User: The target is thioredoxin from Dependentiae bacterium.

Target sequence: MVQDITNNTFKKEVLESTKPVIIDAYASWCGPCQHMSPIFEEVANALGDSCTFFKLNVDEERELAAHLSIASIPTFLFFKNGVLASTESGYLSKADFEGKVTKLVKS

Starting nanobody: QVQLQESGGGLVQPGGSLRLSCAASGSPVYKYDLGWYRQDPGKGRELVALINVVGKTDYAGSVKGRFTISRDNAKNTVYLEMSSLKPEDTAVYYCNAEDVFTGREPEHFWGQGTQVTVSS

Predicted structure:
């Protein structure tokens, strides 16, 4: 089960990470987020050795979500060496999502 | 603790350009929200430009379109590119690093400031 990131853990787990980090920003009421969640979990299980995966509940972490400029959900934030490399908004197929994760890891 | 040192200030004519630099040591700049502030004598510090940990920028209305904040993580340096300078931009400019993810109150780190004077 992919863990949630919070304002209190963001610095250590994301900004100070030596692995790439992928964050799925979501809310419990969001239908597309619900459909994306099993894809995110499946890819996290398959690629968790190469990078770290977190979820961000935008309702529970409103200040963090605003700070990260999350304007829509789902949004995926791709960090490498503590620096945001890219974002993707909206539902992604498993193939598209895996491709973006693989590109982040190889970059 | 991050330590900040500004440079690049000076005297410039109206309409001119300057580039301010803020060299950081002790900690990488990418861990912080970074900003430039300015202060006239007898007034409080005014926000000029911000760049946050995800690269989002924000500007005071009085400088929007004329100033650009940027960071260079490899050089551990924050910049303020200033163009179309006006006499009202005359101030001491301060670099700021804000650690917003402490688990407590945000912590601010300041440089010593660099003077910018825009005068005909």
């Amino acid at each position: 089960m992919v863990q949630d990131i919070t304002n209190n853990t963001f610095k250590k787990e994301v900004l100070e990470s030596t692995k790439p980090v992928i964050i799925d920003a979501y809310a419990s009421w969001c239908g597309p987020c619900q459909h994306m969640s099993p894809i995110f979990e499946e890819v996290a299980n398959a690629l968790g050795d190469s990078c770290t995966f977190f979820k961000l509940n935008v309702d529970e972490e409103r200040e963090l979500a605003a700070h990260l400029s999350i304007a829509s959900i789902p949004t995926f934030l791709f960090f490498k060496n503590g620096v945001l490399a890219s974002t993707e908004s909206g539902y992604l197929s498993k193939a598209d999502f895996e491709g973006k994760v693989t590109k982040l890891v190889k970059s | 603790q991050v330590q900040l040192q500004e440079s690049g200030g000076g005297l410039v004519q109206p309409g001119g350009s300057l580039r301010l630099s803020c060299a950081a040591s002790g900690s990488p700049v990418y861990k912080y929200d970074l900003g430039w502030y300015r202060q006239d004598p007898g007034k409080g510090r005014e926000l000029v430009a911000l760049i946050n940990v995800v690269g989002k920028t924000d500007y005071a209305g009085s400088v929007k379109g004329r100033f650009t904040i940027s960071r260079d993580n490899a050089k551990n340096t924050v910049y303020l590119e200033m163009s179309s300078l006006k006499p009202e931009d005359t101030a001491v400019y301060y670099c700021n690093a804000e650690d917003v993810f402490t688990g407590r109150e945000p912590e601010h780190f300041w440089g010593q400031g660099t003077q910018v004077t825009v005068s005909s």

Every structure and every effect on binding described here comes from computation rather than experiment.

The first trial changes the binder's tyrosine 30 to arginine, aspartate 99 to asparagine and phenylalanine 101 to leucine, numbering each chain sequentially. What happens?

Model: In the starting design, which is the parent, Tyr30 in CDR1 rests against the target's Gly82 and Val83. In CDR3, Asp99 forms a salt bridge with target Lys11, and Phe101 contacts the target's helical residues Phe10, Lys11, Leu15, Leu64 and His67. The combination is predicted to be deleterious. No reliable pose emerges, and the three effects cannot be separated.

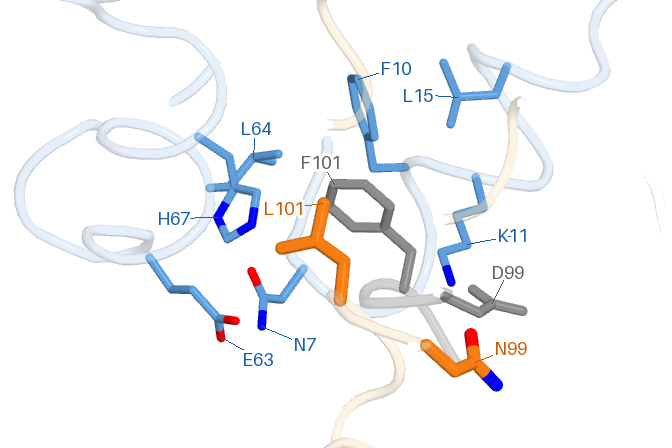
Phenylalanine 101 to leucine and aspartate 99 to asparagine near target Phe10, Lys11 and Leu64, with old side chains gray, new ones orange and target residues blue. Here and below, any dashes link polar atoms that lie close in one sampled model; only those that persist from model to model count as bonds in the text.

User: What about phenylalanine 101 to glutamine alone?

Model: This removes the ring lying against target Phe10, Leu15 and Leu64. The modelled interface deteriorates sharply. The binder's placement is uncertain, but a polar amide probably suits this hydrophobic patch poorly.

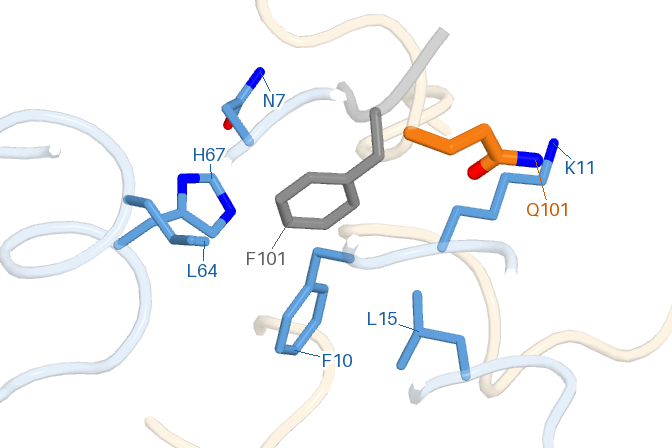
Phenylalanine 101 to glutamine, overlaid on the parent's pose, near target Phe10, Leu15 and Leu64.

User: And asparagine 52 to glutamine with aspartate 99 to glutamate?

Model: Asn52 in CDR2 hydrogen-bonds to the backbone of target His67, while Asp99 pairs with target Lys11. This variant is expected to be a much weaker binder, and it has no dependable pose. Both side chains keep their chemistry but lengthen, so reach may matter at one or both sites.

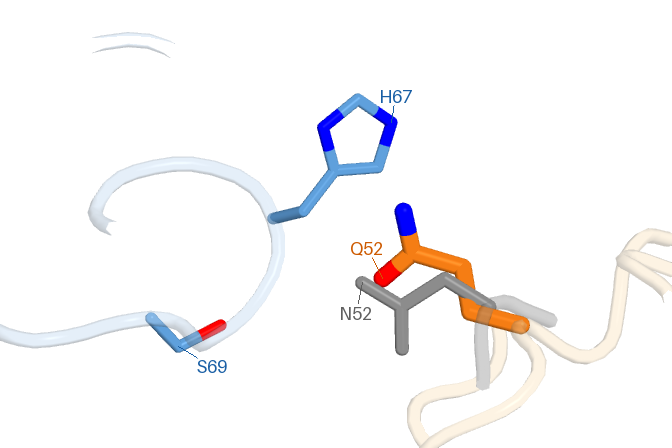
Asparagine 52 to glutamine beside target His67 and Ser69.

User: How does phenylalanine 101 to serine fare?

Model: The parent's ring covers the patch around target Phe10 and Leu15. Replacing it is predicted to destabilize the complex greatly. The new contacts are unclear, though serine is presumably too small and polar to cover that surface.

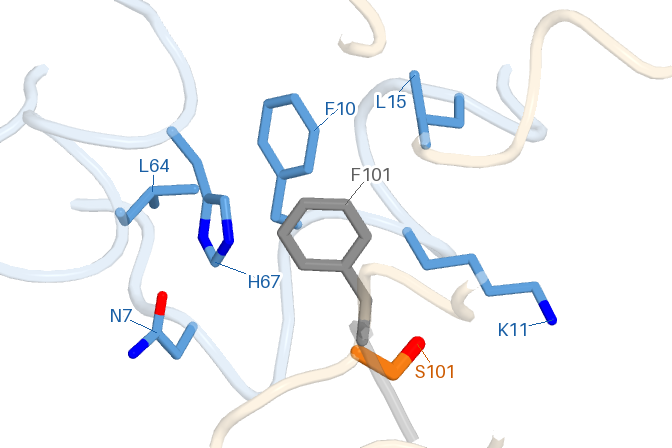
Phenylalanine 101 to serine near target Phe10, Leu15 and His67.

User: What does valine 54 to aspartate do?

Model: Val54 in CDR2 nestles against target Leu68, Phe79 and Leu84. The mutation is predicted to be strongly deleterious. No convincing pose results, plausibly because burying a carboxylate among nonpolar side chains strips away its water without offering a partner.

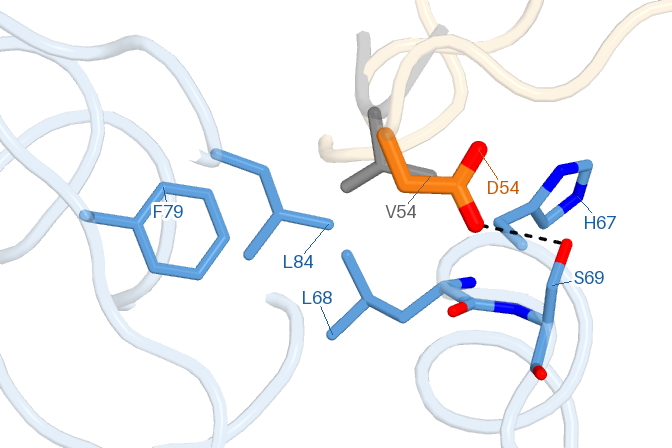
Valine 54 to aspartate near target Leu68, Phe79 and Leu84.

User: Next come lysine 31 to leucine and valine 100 to isoleucine.

Model: Lys31 in CDR1 makes a salt bridge with target Glu16, and Val100 in CDR3 touches target His67. The modelled interface improves, and this variant becomes the parent. Leu31 lies against target Lys11 and Leu15, while Ile100 keeps the His67 contact and hydrogen-bonds through its backbone to target Asn7. Binder Tyr30 loses target Val83. Added nonpolar contact may outweigh the lost charge pair, though neither mutation can be credited alone.

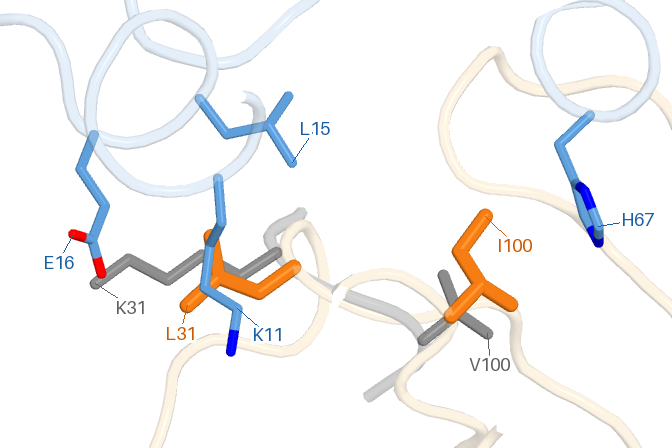
Lysine 31 to leucine and valine 100 to isoleucine with target Lys11, Leu15, Glu16 and His67.

User: What follows from tyrosine 30 to methionine plus aspartate 99 to tyrosine?

Model: Tyr30 now touches target Leu15 and Gly82, and Asp99 still pairs with target Lys11. A far weaker binder is expected, with no trustworthy pose. Losing the salt bridge is a plausible cause, but methionine may contribute.

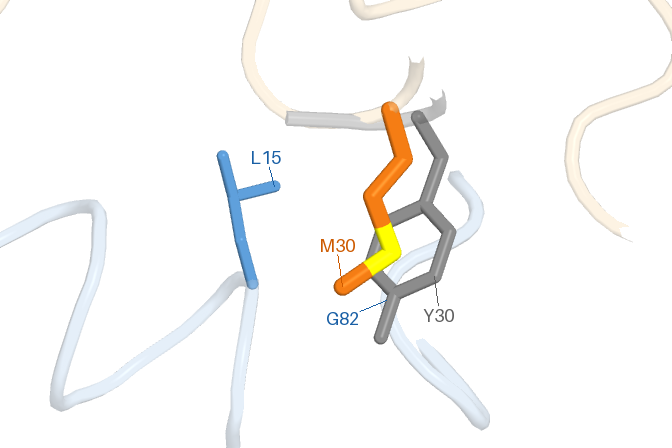
Tyrosine 30 to methionine beside target Leu15 and Gly82.

User: How about aspartate 33 to glutamate and phenylalanine 101 to alanine?

Model: In this parent, Asp33 in CDR1 only grazes target His67, and Phe101 covers target Phe10, Lys11, Leu15 and Leu64. The pair is predicted to destabilize the complex. Glu33 hydrogen-bonds to His67, but Ala101 reaches only target Asn7 and Phe10, and Ile100 loses its bond to Asn7. New contacts with target Ser69 and Val83 apparently fail to make up for the losses.

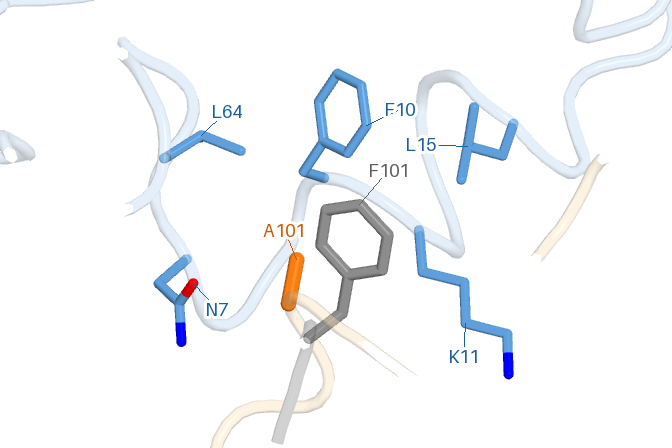
Phenylalanine 101 to alanine near target Asn7, Phe10, Leu15 and Leu64.

User: And tyrosine 30 to phenylalanine with aspartate 99 to asparagine?

Model: Tyr30 sits against target Leu15 and Gly82, with Asp99 opposite target Lys11. The modelled interface deteriorates greatly, leaving the pose uncertain. A neutral amide cannot form the salt bridge, which may explain this, although the missing tyrosine hydroxyl could also matter.

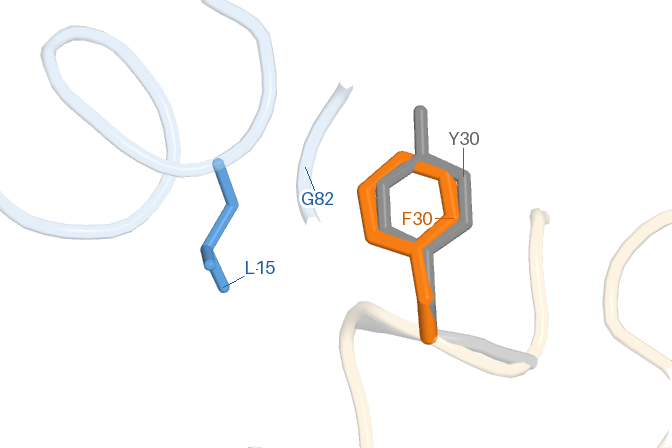
Tyrosine 30 to phenylalanine, overlaid on the parent's pose, beside target Leu15 and Gly82.

User: What of valine 54 to phenylalanine, aspartate 99 to arginine and isoleucine 100 to glutamine?

Model: Val54 meets target Leu68, Phe79 and Leu84, Asp99 meets target Lys11, and Ile100 meets target Asn7 and His67. Together the mutations are predicted to be highly deleterious. Without a reliable pose, crowding at position 54 and repulsion between Arg99 and the target's lysine are only possibilities.

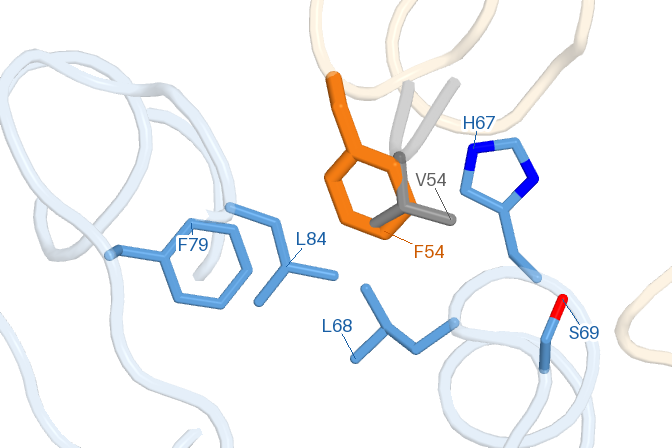
Valine 54 to phenylalanine near target Leu68, Phe79 and Leu84.

User: What happens with tyrosine 30 to histidine?

Model: The tyrosine leans on target Leu15 and Gly82. Histidine is predicted to stabilize the complex and is carried forward. It hydrogen-bonds to the backbone of Leu15 and contacts the target's loop at Gly82 and Val83, although binder Leu31 loses target Lys11. The smaller ring seems to place a polar nitrogen near that backbone while still fitting the loop.

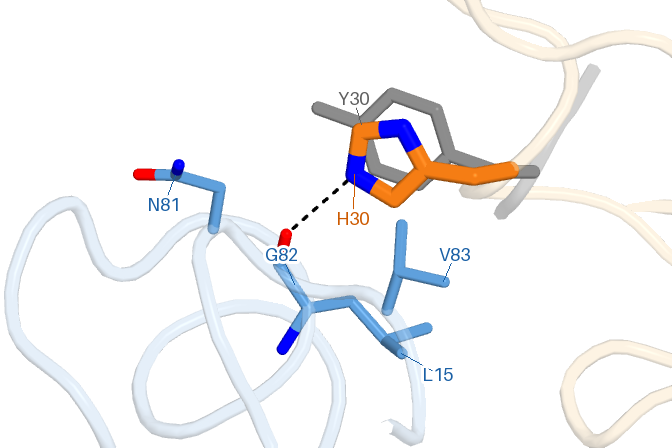
Tyrosine 30 to histidine with target Leu15, Gly82 and Val83.

User: Next are leucine 31 to alanine and asparagine 52 to aspartate.

Model: Leu31 touches target Leu15, and Asn52 bonds to the backbone of target His67. The variant is expected to be a weaker binder. Ala31 contacts target Lys11 and Leu15, and binder Tyr32 gains a hydrogen bond to Lys11, but Asp52 hardly reaches His67 and Val54 loses target Phe79. Aspartate lacks asparagine's hydrogen-bond donor, which may be part of the cost.

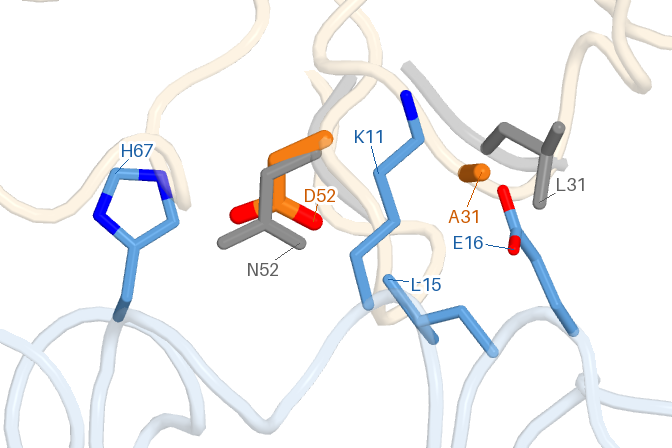
Leucine 31 to alanine and asparagine 52 to aspartate with target Lys11, Leu15 and His67.

User: What about valine 53 to isoleucine, threonine 57 to isoleucine and glutamate 98 to arginine?

Model: Val53 in CDR2 just brushes target Leu15 and His67, while binder Thr57 and Glu98 have no consistent contact. The set is predicted to be beneficial, so all three enter the parent. Ile53 settles against Leu15 and His67, Ile57 still has no steady partner, Arg98 skims His67, and Phe101 gains target Asn7. The extra carbon at 53 may fill a gap, but this trial does not isolate it.

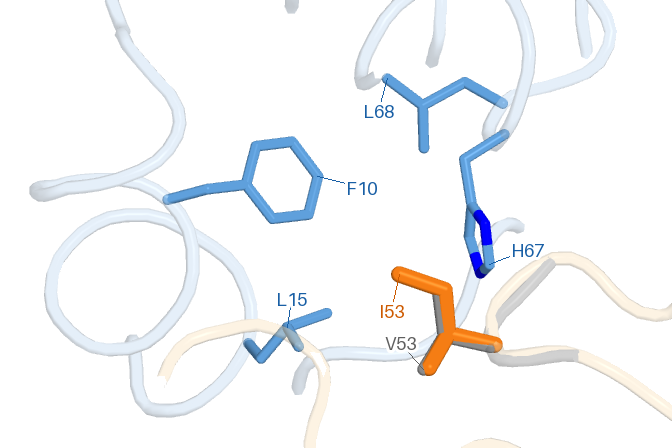
Valine 53 to isoleucine near target Leu15 and His67.

User: And isoleucine 53 to leucine with glycine 103 to glutamate?

Model: Ile53 spans target Leu15 and His67, and Gly103 in CDR3 lightly touches target Asn8. Here the modelled interface deteriorates. Leu53 keeps only His67, and Glu103 finds no stable contact. Branching at 53 may determine whether it reaches the target's leucine, though losing glycine's flexibility could matter too.

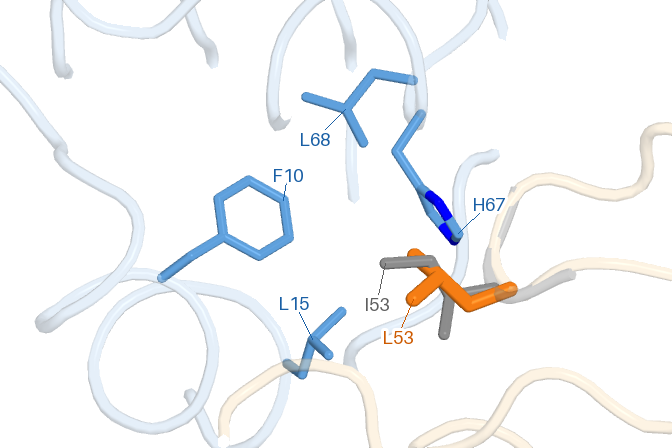
Isoleucine 53 to leucine near target Leu15 and His67.

User: How do lysine 56 to arginine and arginine 98 to lysine fare?

Model: Lys56 in CDR2 makes marginal contact with target Ser69, as Arg98 does with target His67. The exchange is predicted to be about neutral, and the parent stays. Arg56 remains marginal and Lys98 has no steady contact, so these peripheral sites seem to accept either positive residue.

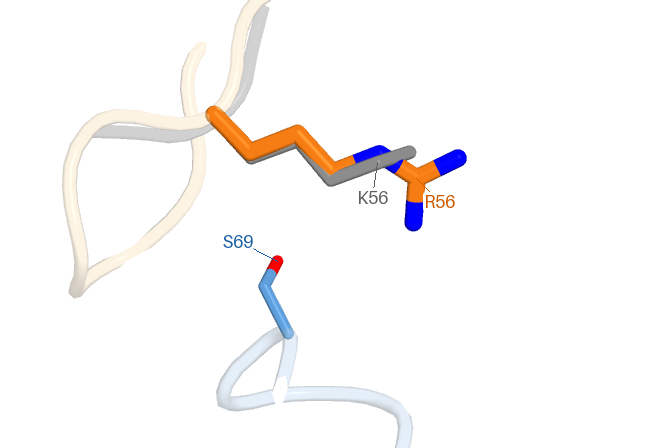
Lysine 56 to arginine beside target Ser69.

User: What comes of aspartate 33 to asparagine and phenylalanine 101 to leucine?

Model: In this parent, Asp33 hydrogen-bonds to target His67, and Phe101 contacts target Asn7, Phe10, Lys11, Leu15 and Leu64. The mutations are predicted to destabilize the complex severely. Asn33 loses the bond and Leu101 retains only Lys11. Binder Ile53 shifts from target Leu15 and His67 to Leu68, while Asn52 and Lys56 engage target Ser69, suggesting that the disruption spreads to CDR2.

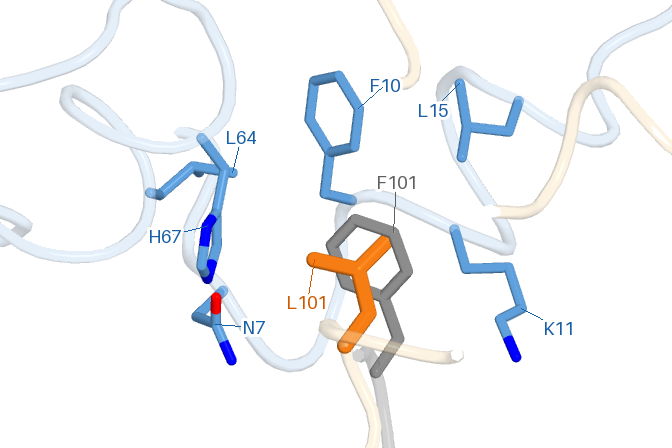
Phenylalanine 101 to leucine near target Phe10, Lys11 and Leu15.

User: What does phenylalanine 101 to serine do in this parent?

Model: The ring covers the same patch, including target Asn7 and Phe10. Once more, a much weaker binder is expected. Ser101 scarcely reaches Asn7, which suggests that the gains elsewhere cannot replace the aromatic anchor.

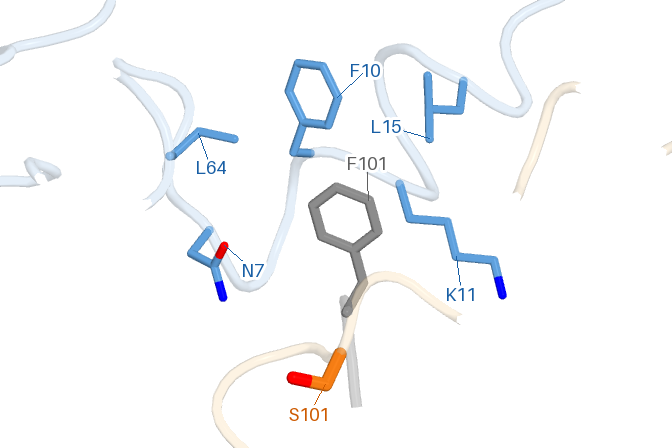
Phenylalanine 101 to serine near target Asn7, Phe10 and Leu64.

User: And leucine 31 to glycine?

Model: Leu31 rests on target Leu15. Glycine is predicted to be strongly deleterious. It makes only faint contact there, Ile53 also loses target Leu15, and Phe101 loses target Asn7. A side chain at 31 probably both covers the target and steadies CDR1 and its neighbours.

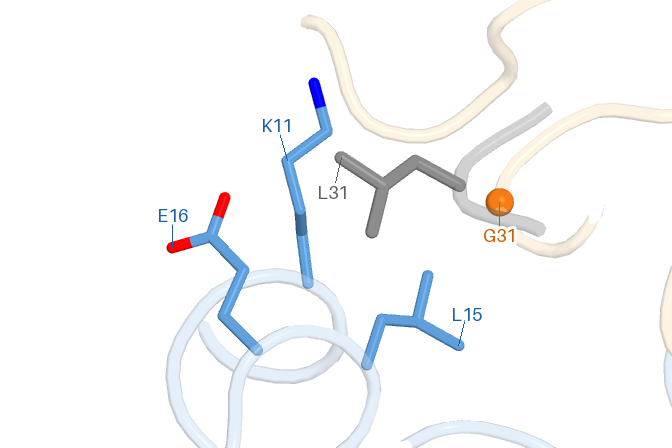
Leucine 31 to glycine with target Lys11, Leu15 and Glu16.

User: What about aspartate 99 to glutamine with phenylalanine 101 to leucine?

Model: Asp99 supplies the salt bridge to target Lys11, next to the patch under binder Phe101. The modelled interface deteriorates sharply. Gln99 has no lasting contact, Leu101 keeps only target Phe10 and Leu64, and Ile53 loses target His67. Lost charge and reduced coverage may both contribute.

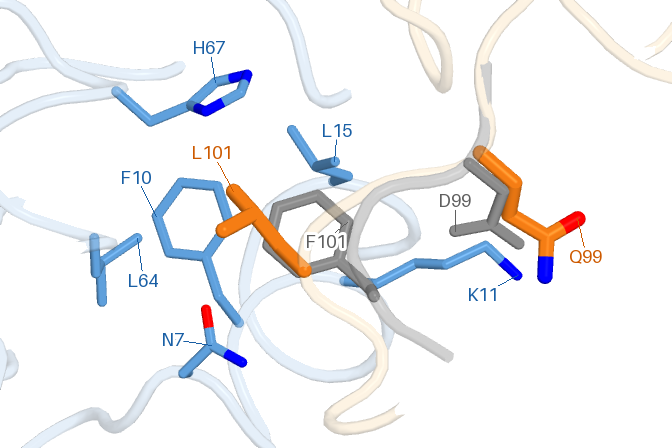
Phenylalanine 101 to leucine and aspartate 99 to glutamine near target Phe10, Lys11 and Leu64.

User: Which design is best overall?

Model: It carries His30, Leu31, Ile53, Ile57, Arg98 and Ile100. Its interface is confidently predicted, and it is expected to be a much stronger binder than the start.

Final sequence: QVQLQESGGGLVQPGGSLRLSCAASGSPVHLYDLGWYRQDPGKGRELVALINIVGKIDYAGSVKGRFTISRDNAKNTVYLEMSSLKPEDTAVYYCNARDIFTGREPEHFWGQGTQVTVSS

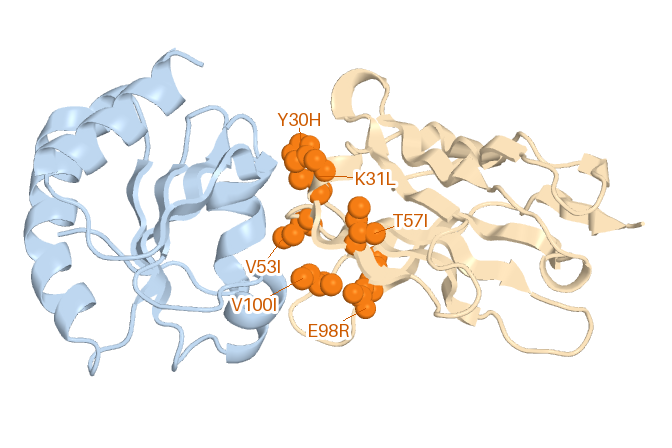
The final complex, with the target pale blue, the binder pale orange and side chains that differ from the start as orange spheres.

User: What does this target want from a binder?

Model: The predictions favor nonpolar coverage of two patches. Around target Phe10, Leu15, Leu64 and His67, that means the aromatic Phe101, supported by aliphatic Leu31, Ile53 and Ile100. Against target Leu68, Phe79 and Leu84, it means the compact Val54.

They also favor well-placed polar partners: Asp99 for target Lys11, Asp33 for target His67, Asn52 for that histidine's backbone, and His30 for the backbone of target Leu15. The evidence at binder positions 33, 52, 53, 99 and 100 is less direct, since they change only alongside other mutations.

The changes to avoid, by these predictions, are a smaller or polar residue at 101, a negative charge at 54, glycine at 31, and probably any replacement of Asp99.